What an arginine-edged surface asks of an antibody

The surface this antibody covers has two characters: a greasy strand with a tryptophan at its centre, and beside it a loop carrying three arginines in a row. Acidic residues lie along another edge. The target is an acetyltransferase protein from bacteria, and the binder is an antibody Fv, made of a heavy and a light variable domain. Every structure here is modelled, and every verdict on binding is a prediction drawn from the modelled interface, not a measurement.

Target sequence: MNANVITADIRYTDWLISHDPHVPAHWVKRCLSAGEYIITLTDAEPAGFLRYSWFWGVIPYMDMIWVIPQYRRRGIGGLLFQRWETAMREQQATQLMTSSVADEKEPQQFHRSNGFREAGAISFGKFQPQSEVFLIKDL
Starting antibody, heavy and light chains: VH: EVQLLESGGGLVQPGGSLRLSCAASGFTFSDYIMSWVRQAPGKGLEWVSAINEDGSYTYYADSVKGRFTISRDNSKNTLYLQMNSLRAEDTAVYYCARDLYNKGTNFELWGRGTLVTVSS VL: QSVLTQPPSVSAAPGQKVTISCSGSSSYFLMMEISWYQQLPGTAPKLLIYDNNKRASGIPDRFSGSKSGTSATLGITGLQTGDEADYYCGTSDGYSDSDVFGGGTKLTVL

The two are predicted to dock like this:
């Protein structure tokens, strides 16, 4: 396994637009310019990504993590999360945050396996009919 | 000829253990991610476990985590499933399957299955 | 917990077309690639479709797959009595490396 994890730059714009469909292209570009994408390269090919932001400017918030199919079962998802957590500790973060839809148990179980615990839920009403469960991990 | 052949099934009481084997032939076994998929009588398919090419990463369905252990011996072209603390709901035909593109859920090659019955 | 939902059964006459749906409730469904399996009575499953719409080797072109929105569809044209089987959709996630199957659909050819 020859995986390398980096902060993505503009070279990966088109790849991220095509593989991260939950945000518009302009948001992908914004996250890239802010250094808020971490990607895995396997033999110089992108294999997965983690997009994050800074909640209230101080709490790193994992927005999305995904490994593309051909690189699954190689520990890349765990590597992405581990390297993100390490980078956030180095930036003096004392807590991590993430969320998932309240009625989706599988993503919530994934977050718990990474050390997150449930911290509350928000109803977004018309924007998203299902509540969003927020989870935190103290560092 | 490309084949997978499961063995080791049988009748066992709740709380017991069994070890399943899957003998692979006709292809380079160490190039492939392998999975176990089970099917309870009259029910649908349930993915159980997967192991990557060199055995360095293993994955389990929540229903079997902590009780089942997947392993492989690439020198013998054999996949294993050690099943401990068996329950009645583990009764199923167990298939071993090869992932065509190492992507998950692209199981192009299946064995014929081995029946595990957990009954008192 | 499976997030793929299939109808329990469908039926159609020989020579007709049938579709079998696989509905995804996951917020990640858009990023998932769907596979389809045929299981004839008393046999192991057989891969029909992978990567949403690609036929496995040796599968005739009367079998087709598609995916849009929150649903994937297996299409079978020119139904034959030998198509009577259980059909399963499957996928994997990109965060936990788990696989999941739909509950299965029994196709009856009448």
């Amino acid at each position: 396994m020859n995986a390398n994890v980096i902060t993505a730059d503009i070279r990966y714009t088109d790849w991220l637009i095509s593989h991260d469909p939950h945000v518009p292209a302009h948001w992908v570009k914004r996250c890239l310019s802010a250094g808020e994408y971490i990607i895995t390269l396997t033999d110089a090919e992108p294999a997965g990504f983690l997009r994050y932001s800074w909640f209230w400017g101080v709490i790193p918030y994992m927005d999305m993590i995904w490994v593309i199919p051909q690189y699954r079962r190689r520990g890349i998802g765990g590597l992405l999360f581990q390297r993100w957590e390490t980078a956030m500790r180095e930036q003096q973060a004392t807590q991590l945050m993430t969320s998932s839809v309240a009625d989706e148990k599988e993503p919530q179980q994934f977050h718990r396996s990474n050390g997150f615990r449930e911290a509350g839920a928000i109803s977004f009403g018309k924007f998203q009919p299902q509540s969003e469960v927020f989870l935190i991990k103290d560092l | 000829e490309v084949q997978l052949l499961e063995s080791g099934g049988g009748l066992v009481q709740p709380g017991g253990s069994l070890r399943l084997s899957c003998a692979a032939s006709g292809f380079t076994f160490s190039d492939y991610i392998m999975s176990w998929v089970r099917q309870a009588p009259g029910k649908g398919l349930e993915w159980v476990s997967a192991i990557n090419e060199d055995g360095s990463y293993t994955y389990y369905a929540d229903s079997v985590k902590g009780r089942f252990t997947i392993s492989r011996d690439n020198s013998k072209n054999t996949l294993y499933l050690q099943m401990n603390s068996l329950r009645a709901e583990d009764t199923a035909v167990y298939y071993c399957a090869r992932d065509l593109y190492n992507k998950g859920t692209n199981f192009e090659l299946w064995g014929r299955g081995t029946l595990v019955t957990v009954s008192s | 917990q499976s997030v793929l939902t299939q109808p329990p059964s469908v039926s159609a006459a020989p020579g007709q077309k049938v579709t079998i749906s696989c509905s995804g409730s996951s917020s990640y469904f858009l990023m998932m690639e769907i596979s389809w399996y045929q299981q004839l009575p008393g046999t192991a499953p057989k891969l029909l479709i992978y990567d949403n719409n690609k036929r496995a080797s040796g599968i005739p072109d009367r079998f087709s797959g598609s995916k849009s929105g929150t649903s994937a569809t297996l299409g079978i044209t020119g139904l034959q009595t030998g198509d009577e089987a259980d059909y399963y959709c499957g996928t994997s996630d990109g965060y936990s490396d788990s696989d999941v199957f739909g509950g299965g659909t029994k196709l009856t050819v009448l």

Residues are numbered sequentially along each chain. On the target, the greasy strand includes Met64, Ile65, Trp66 and Val67, the arginines are Arg72, Arg73 and Arg74, and the acidic edge includes Glu104 and Glu106. In the starting model, heavy Glu53 forms a salt bridge with target Arg74 and light Asp99 forms one with target Arg73. Light Met31 sits among target Pro21, His22, Phe49, Met64 and Trp66. Each candidate below changes the current lead, which is the best design so far.

What happens with heavy Leu100→Asp + light Tyr28→Asn? Heavy Leu100, in CDR-H3, has no steady contact with the target. Light Tyr28, in CDR-L1, lies against target Met64, Trp66 and Pro107.

Prediction: this candidate is predicted to bind more tightly, and it becomes the current lead. Light Asn28 now hydrogen-bonds to target His22 and still touches Trp66, while heavy Asp100 remains without a steady contact. A polar side chain plausibly suits His22, but the mutations arrive together, so neither can be credited alone.

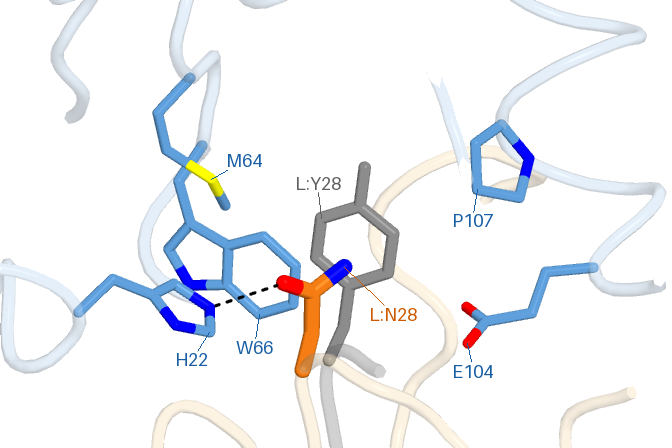
Light Tyr28→Asn near target His22, Met64, Trp66, Glu104 and Pro107, with the old side chain gray, the new one orange and the target's residues blue. These views use one predicted model apiece and draw its polar contacts as dashes; the text counts only contacts that most of the models share.

Does light Met31→Ile suit the greasy pocket? In the current lead, Met31 of CDR-L1 touches target Pro21, Phe49, Met64 and Trp66.

Prediction: predicted affinity is lower, so the current lead stays. Ile31 touches target His19, Pro21 and Trp66 but gives up Phe49 and Met64. The likely reason is shape: isoleucine is just as greasy, but its branched side chain seems to fill this pocket less fully than methionine.

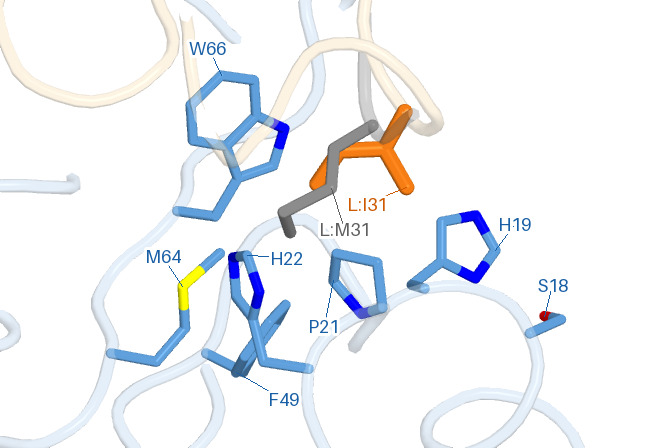
Light Met31→Ile among target residues including His19, Pro21, Phe49, Met64 and Trp66.

Can a smaller polar residue serve at light position 28, as in Asn28→Ser? Asn28 hydrogen-bonds to target His22 and rests against Trp66.

Prediction: the predicted effect is strongly negative, and the current lead is unchanged. The model does not place this version reliably, so its new contacts cannot be read. Serine is polar too, but shorter, and may not replace what asparagine does here.

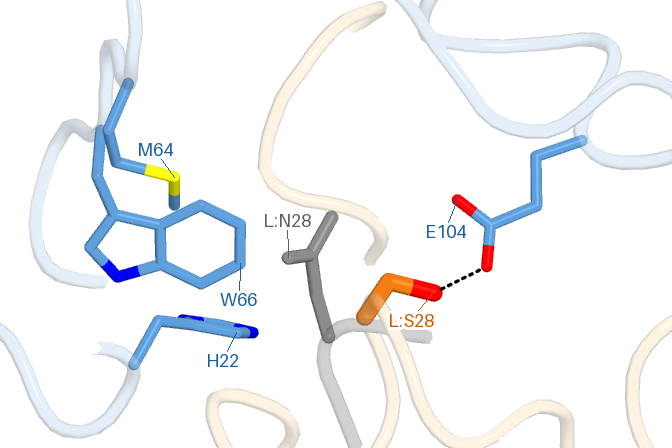
Light Asn28→Ser near target His22, Met64, Trp66 and Glu104.

What does heavy Asn52→Trp + heavy Tyr101→Asp do beside the arginines? Asn52, in CDR-H2, only grazes target Arg73, and Tyr101, in CDR-H3, lies against Arg74.

Prediction: this candidate is predicted to bind much more weakly, and it is not carried forward. No trustworthy arrangement emerges for either new side chain. An aspartate might be expected to welcome arginine neighbours, yet the pair fails in the model, and nothing shows which mutation is responsible.

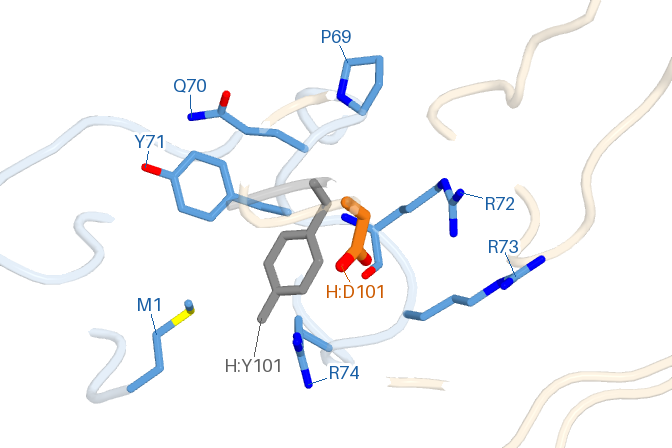
Heavy Tyr101→Asp near target residues including Pro69, Gln70, Arg72, Arg73 and Arg74.

Is a larger aromatic useful at heavy position 57, as in Tyr57→Trp? Tyr57, in CDR-H2, covers target Arg74 and Gly75.

Prediction: the mutation is predicted to be very harmful, so the current lead stays. Trp57 touches the same two residues, so its own contacts do not explain the drop. Elsewhere, light Ser27 loses its side-chain hydrogen bond to target Glu104; the extra bulk may disturb the wider fit.

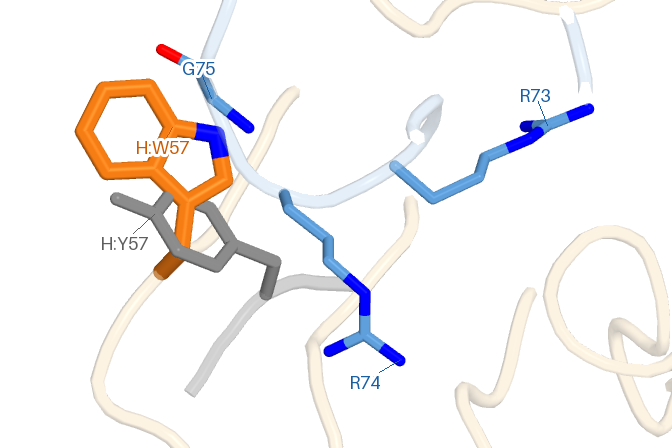
Heavy Tyr57→Trp beside target Arg73, Arg74 and Gly75.

And if the larger aromatic goes in nearby, as heavy Tyr59→Trp? Tyr59, also in CDR-H2, lies against target Arg73.

Prediction: predicted affinity is much lower, and the current lead holds. Trp59 still covers Arg73, but neighbouring heavy Tyr57 loses its contacts with target Arg74 and Gly75. A plausible reading is that the larger ring system crowds its neighbour.

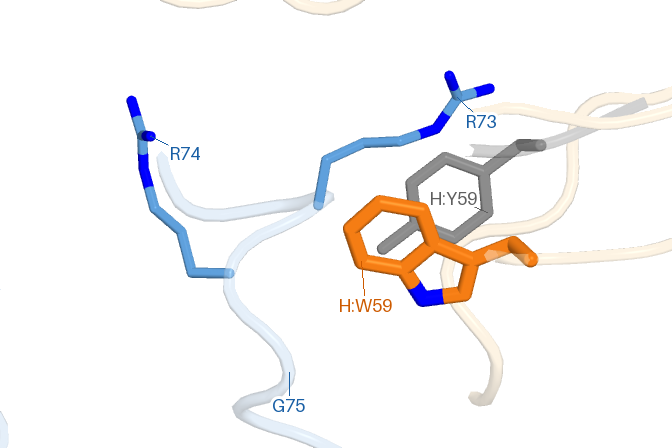
Heavy Tyr59→Trp beside target Arg73, Arg74 and Gly75.

Can two tyrosines be trimmed at once, with heavy Tyr57→Ser + light Tyr95→Ser? Heavy Tyr57 covers target Arg74 and Gly75. Light Tyr95, in CDR-L3, hydrogen-bonds to the backbone of target Ile65 and touches Trp66, Glu106, Pro107 and Phe110.

Prediction: the pair is predicted to be harmless, with binding about level, and the current lead is kept. Heavy Ser57 merely skims the arginine loop, and light Ser95 keeps contact with only Ile65 and Trp66. Meanwhile, heavy Asn52 gains a hydrogen bond to the backbone of target Arg73. Gains and losses may offset each other, though the pair alone cannot show how.

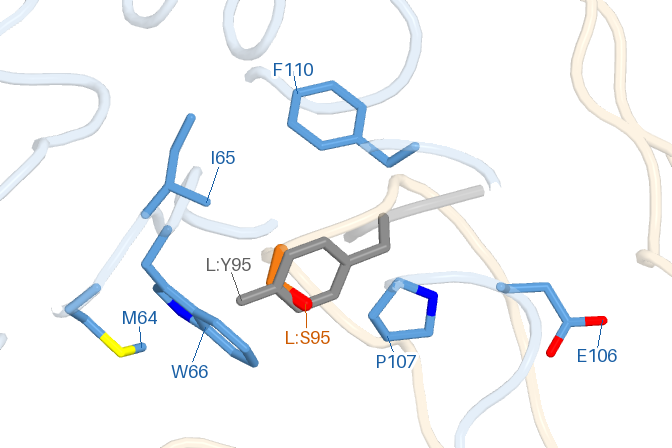
Light Tyr95→Ser among target Met64, Ile65, Trp66, Glu106, Pro107 and Phe110.

Does the charge matter at light position 99, where the mutation is Asp99→Asn? Asp99, in CDR-L3, forms salt bridges with target Arg72 and Arg73.

Prediction: this candidate is predicted to bind more weakly and is set aside. Asn99 keeps a hydrogen bond to Arg73, but it is neutral. Losing the charge attraction to the arginines is the likely cost.

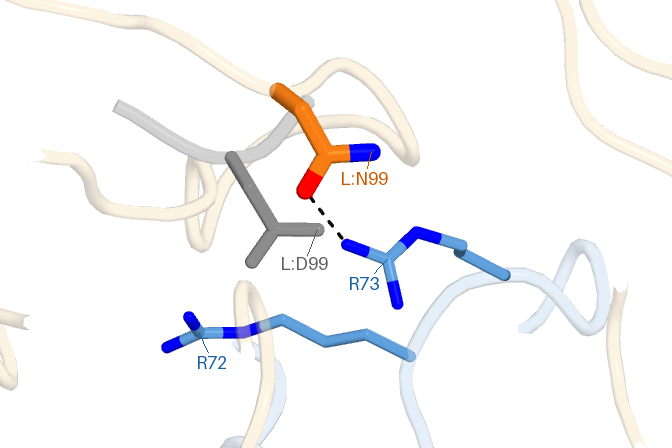
Light Asp99→Asn beside target Arg72 and Arg73.

What if light Tyr95→Ser is made alone, with heavy Tyr57 left in place? As before, Tyr95 bonds to the backbone of target Ile65 and touches Trp66, Glu106, Pro107 and Phe110.

Prediction: the predicted effect is positive, and this candidate becomes the current lead. Ser95 touches only target Ile65 and Trp66, but heavy Asn52 and heavy Tyr59 gain hydrogen bonds to the backbones of target Arg73 and Gly75. A small residue may let the rest of the interface settle better. Since adding heavy Tyr57→Ser erases the gain, heavy Tyr57 appears worth keeping.

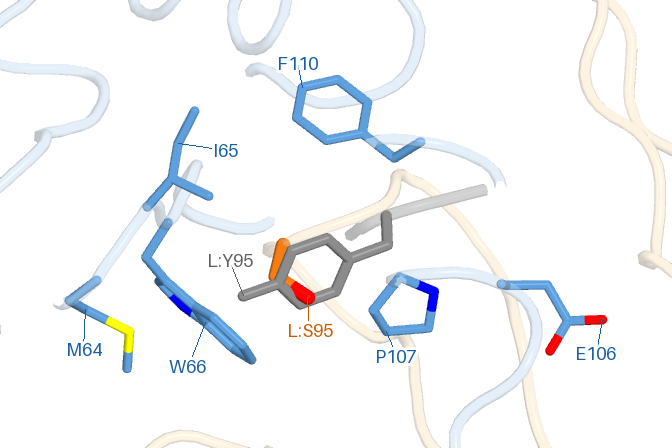
Light Tyr95→Ser, as a single mutation, near target Met64, Ile65, Trp66, Glu106, Pro107 and Phe110.

Would an aromatic help next door, as light Ser96→Phe? Ser96, in CDR-L3, touches target Glu106 and Pro107.

Prediction: predicted affinity is much lower, so the current lead remains. Phe96 keeps both contacts and adds Phe110, so local contacts do not explain the result. Heavy Asp62 does lose its backbone hydrogen bond to target Glu106, which may mean that the bulk shifts the fit.

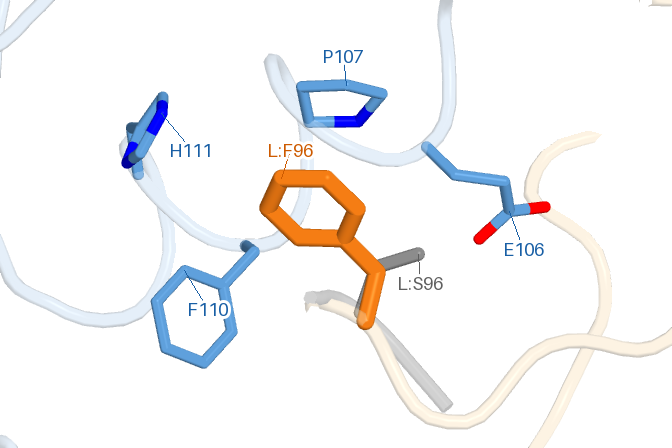
Light Ser96→Phe near target Glu106, Pro107, Phe110 and His111.

How does light Ser27→Asn fare against His22? Ser27, in CDR-L1, hydrogen-bonds to target His22 through both its backbone and its side chain.

Prediction: the mutation is predicted to be very harmful, and it is not adopted. Asn27 keeps the backbone bond and touches His22, but its side chain no longer hydrogen-bonds there. The larger amide seems a poorer match than the small hydroxyl, although that one loss may not account for so large a drop.

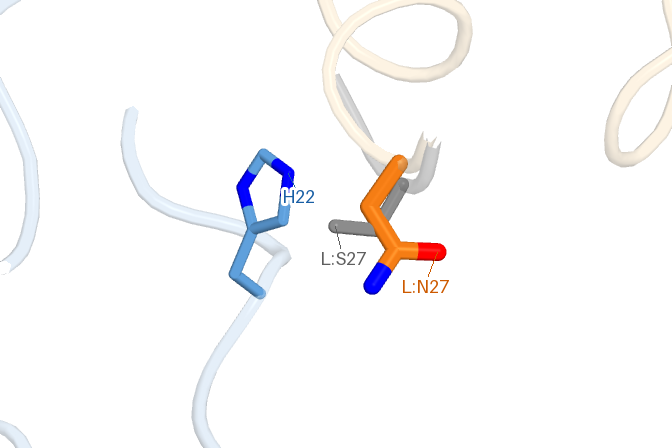
Light Ser27→Asn beside target His22.

Can light position 94 carry a greasy side chain, as in Gly94→Leu? Gly94, in CDR-L3, pairs backbone to backbone with target Val67.

Prediction: this candidate is predicted to bind much more weakly, leaving the current lead in place. The pairing with Val67 survives, and Leu94 adds contacts with target Trp66, Pro69 and Arg72. Those gains do not explain the outcome; heavy Asp62 and heavy Lys65 lose contacts at target Lys105, Glu106 and Gln109, so the added bulk may carry a cost elsewhere.

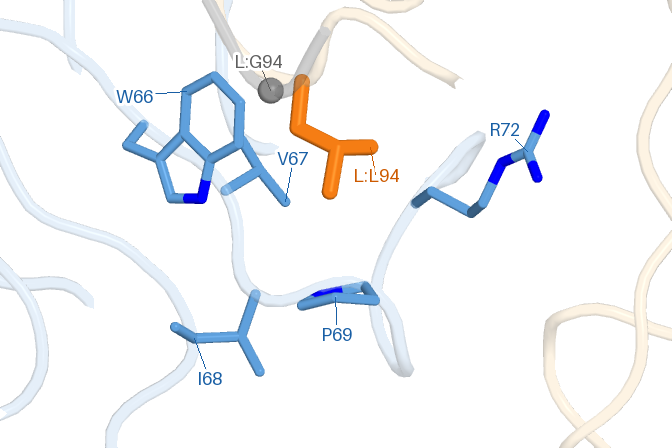
Light Gly94→Leu among target Trp66, Val67, Ile68, Pro69 and Arg72.

What does a large aromatic do at light position 92, with Ser92→Trp? Ser92, in CDR-L3, hydrogen-bonds to target Arg72 through both backbone and side chain.

Prediction: this candidate is predicted to bind more tightly and becomes the current lead. Trp92 gives up those hydrogen bonds but covers target Val67, Ile68, Pro69 and Arg72. A broad aromatic plausibly suits this mostly greasy patch and can also rest against an arginine.

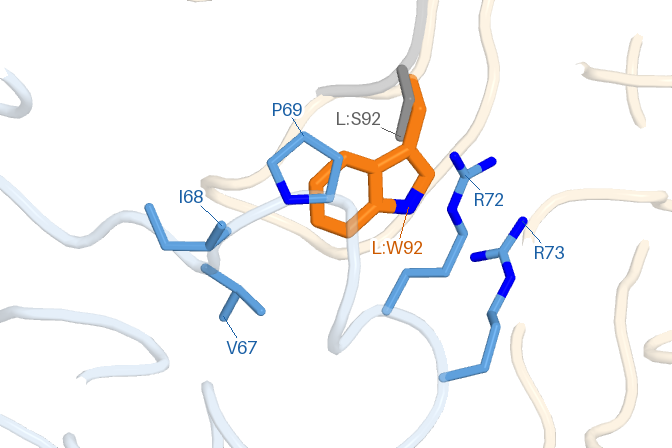
Light Ser92→Trp near target Val67, Ile68, Pro69, Arg72 and Arg73.

Does a polar side chain of middling size do as well there, as light Trp92→Gln? Trp92 touches target Val67, Ile68, Pro69 and Arg72.

Prediction: the predicted effect is strongly negative, and the current lead is retained. Gln92 regains backbone and side-chain hydrogen bonds to Arg72 but leaves Val67, Ile68 and Pro69 uncovered. The lost greasy contact likely outweighs the polar gain.

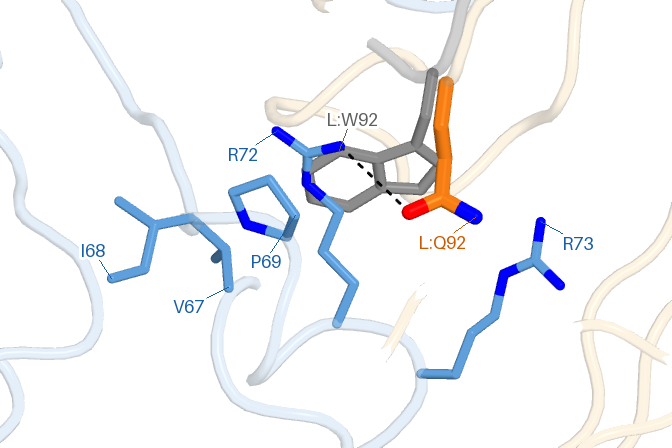
Light Trp92→Gln near target Val67, Ile68, Pro69, Arg72 and Arg73.

Could an aromatic take over at light position 99, with Asp99→Phe? Asp99 forms a salt bridge with target Arg73.

Prediction: predicted affinity is much lower, and the mutation is dropped. The modelled binder sits differently on the target, and Phe99 finds no steady contact. Phenylalanine has no charge to offer an arginine, which fits the milder loss seen with asparagine.

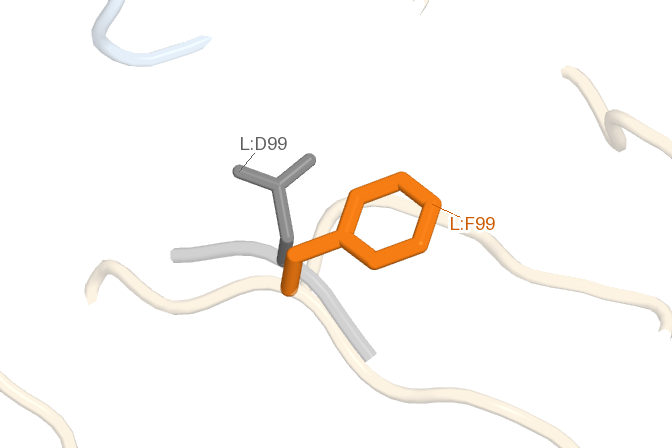
Light Asp99→Phe, with the old binder laid onto the new pose; no target residue is close enough to be drawn.

What follows from light Asp93→Ile + light Ser95→Trp? Asp93, in CDR-L3, sits near target Glu104, which has the same charge, and Ser95 touches Ile65 and Trp66.

Prediction: the pair is predicted to be very harmful, so the current lead stands. Ile93 only brushes target Trp66. Trp95 reaches Ile65, Trp66, Glu106, Pro107 and Phe110, but heavy Asp62 loses its salt bridge with target Arg112. Removing the like charge does not rescue the pair, and the blame cannot be divided from this result.

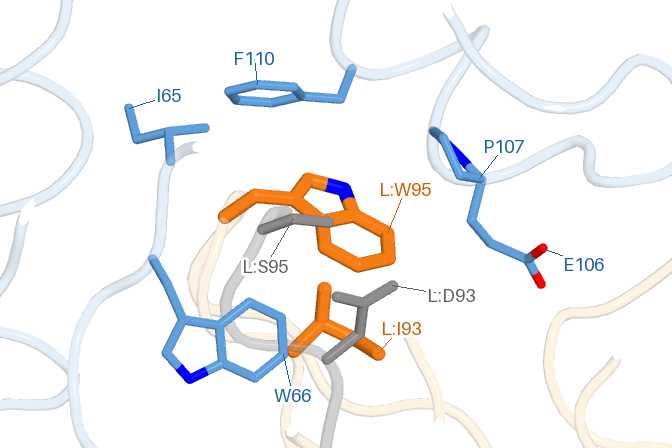
Light Asp93→Ile and light Ser95→Trp near target Ile65, Trp66, Glu106, Pro107 and Phe110.

And light Ser95→Trp by itself? Ser95 touches target Ile65 and Trp66.

Prediction: this candidate is predicted to bind more weakly, and the current lead is kept. Trp95 touches Ile65, Glu106, Pro107, Phe110 and His111 but leaves Trp66, and heavy Asp62 loses its backbone hydrogen bond to Glu106. More contact at this position is evidently not enough; bulk here may upset the surrounding fit.

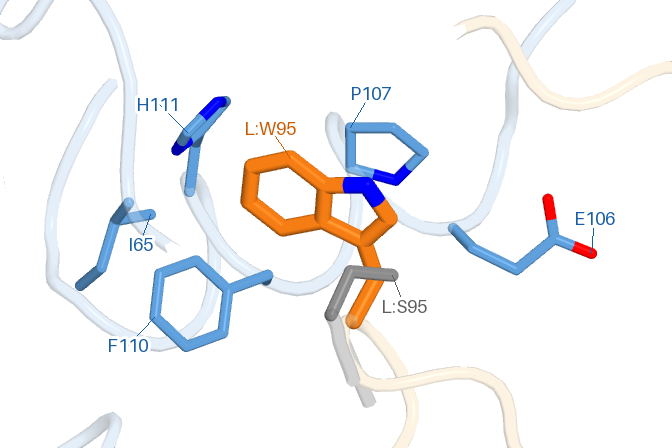
Light Ser95→Trp, with the old binder laid onto the new pose, near target Ile65, Glu106, Pro107, Phe110 and His111.

The best design overall is therefore the one carrying heavy Leu100→Asp and light Tyr28→Asn, Tyr95→Ser and Ser92→Trp. It is predicted to bind far more tightly than the starting antibody.

Final sequence, heavy and light chains: VH: EVQLLESGGGLVQPGGSLRLSCAASGFTFSDYIMSWVRQAPGKGLEWVSAINEDGSYTYYADSVKGRFTISRDNSKNTLYLQMNSLRAEDTAVYYCARDDYNKGTNFELWGRGTLVTVSS VL: QSVLTQPPSVSAAPGQKVTISCSGSSSNFLMMEISWYQQLPGTAPKLLIYDNNKRASGIPDRFSGSKSGTSATLGITGLQTGDEADYYCGTWDGSSDSDVFGGGTKLTVL

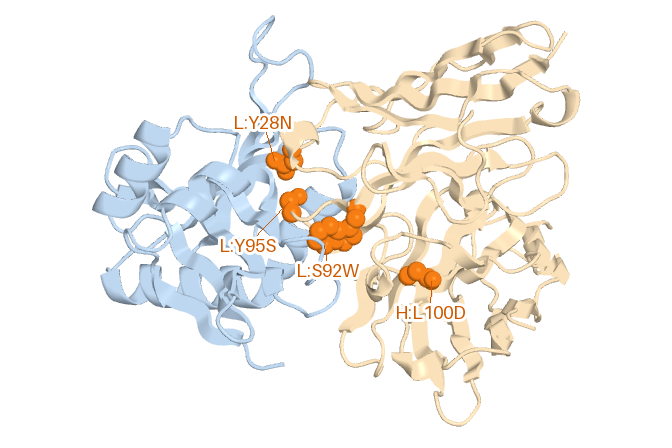
The whole final complex, with the target pale blue, the binder pale orange and the side chains that differ from the start shown as orange spheres.

What does this target want from a binder? Against the arginines, the predictions favor a negative charge at light position 99: aspartate outranks both asparagine and phenylalanine. They also favor tyrosine over tryptophan at heavy positions 57 and 59, and trimming heavy Tyr57 to serine appears costly too.

Against the greasy strand and the loop after it, they favor methionine at light position 31 and tryptophan at light position 92, where serine and glutamine both rank lower. Large side chains are not welcome everywhere, however. Light position 95 does better with serine than with tyrosine or tryptophan, position 96 favors serine over phenylalanine, and position 94 favors glycine over leucine.

Near target His22, the predictions favor serine at light position 27 and asparagine over serine at position 28. Whether asparagine beats the original tyrosine there stays open, because that change came with heavy Leu100→Asp. The separate roles of heavy positions 52 and 101, and of light Asp93, are also unresolved. The broad advice is to match the arginines with negative charge, save the large aromatic for light position 92, and avoid judging a mutation only by how many target residues it touches.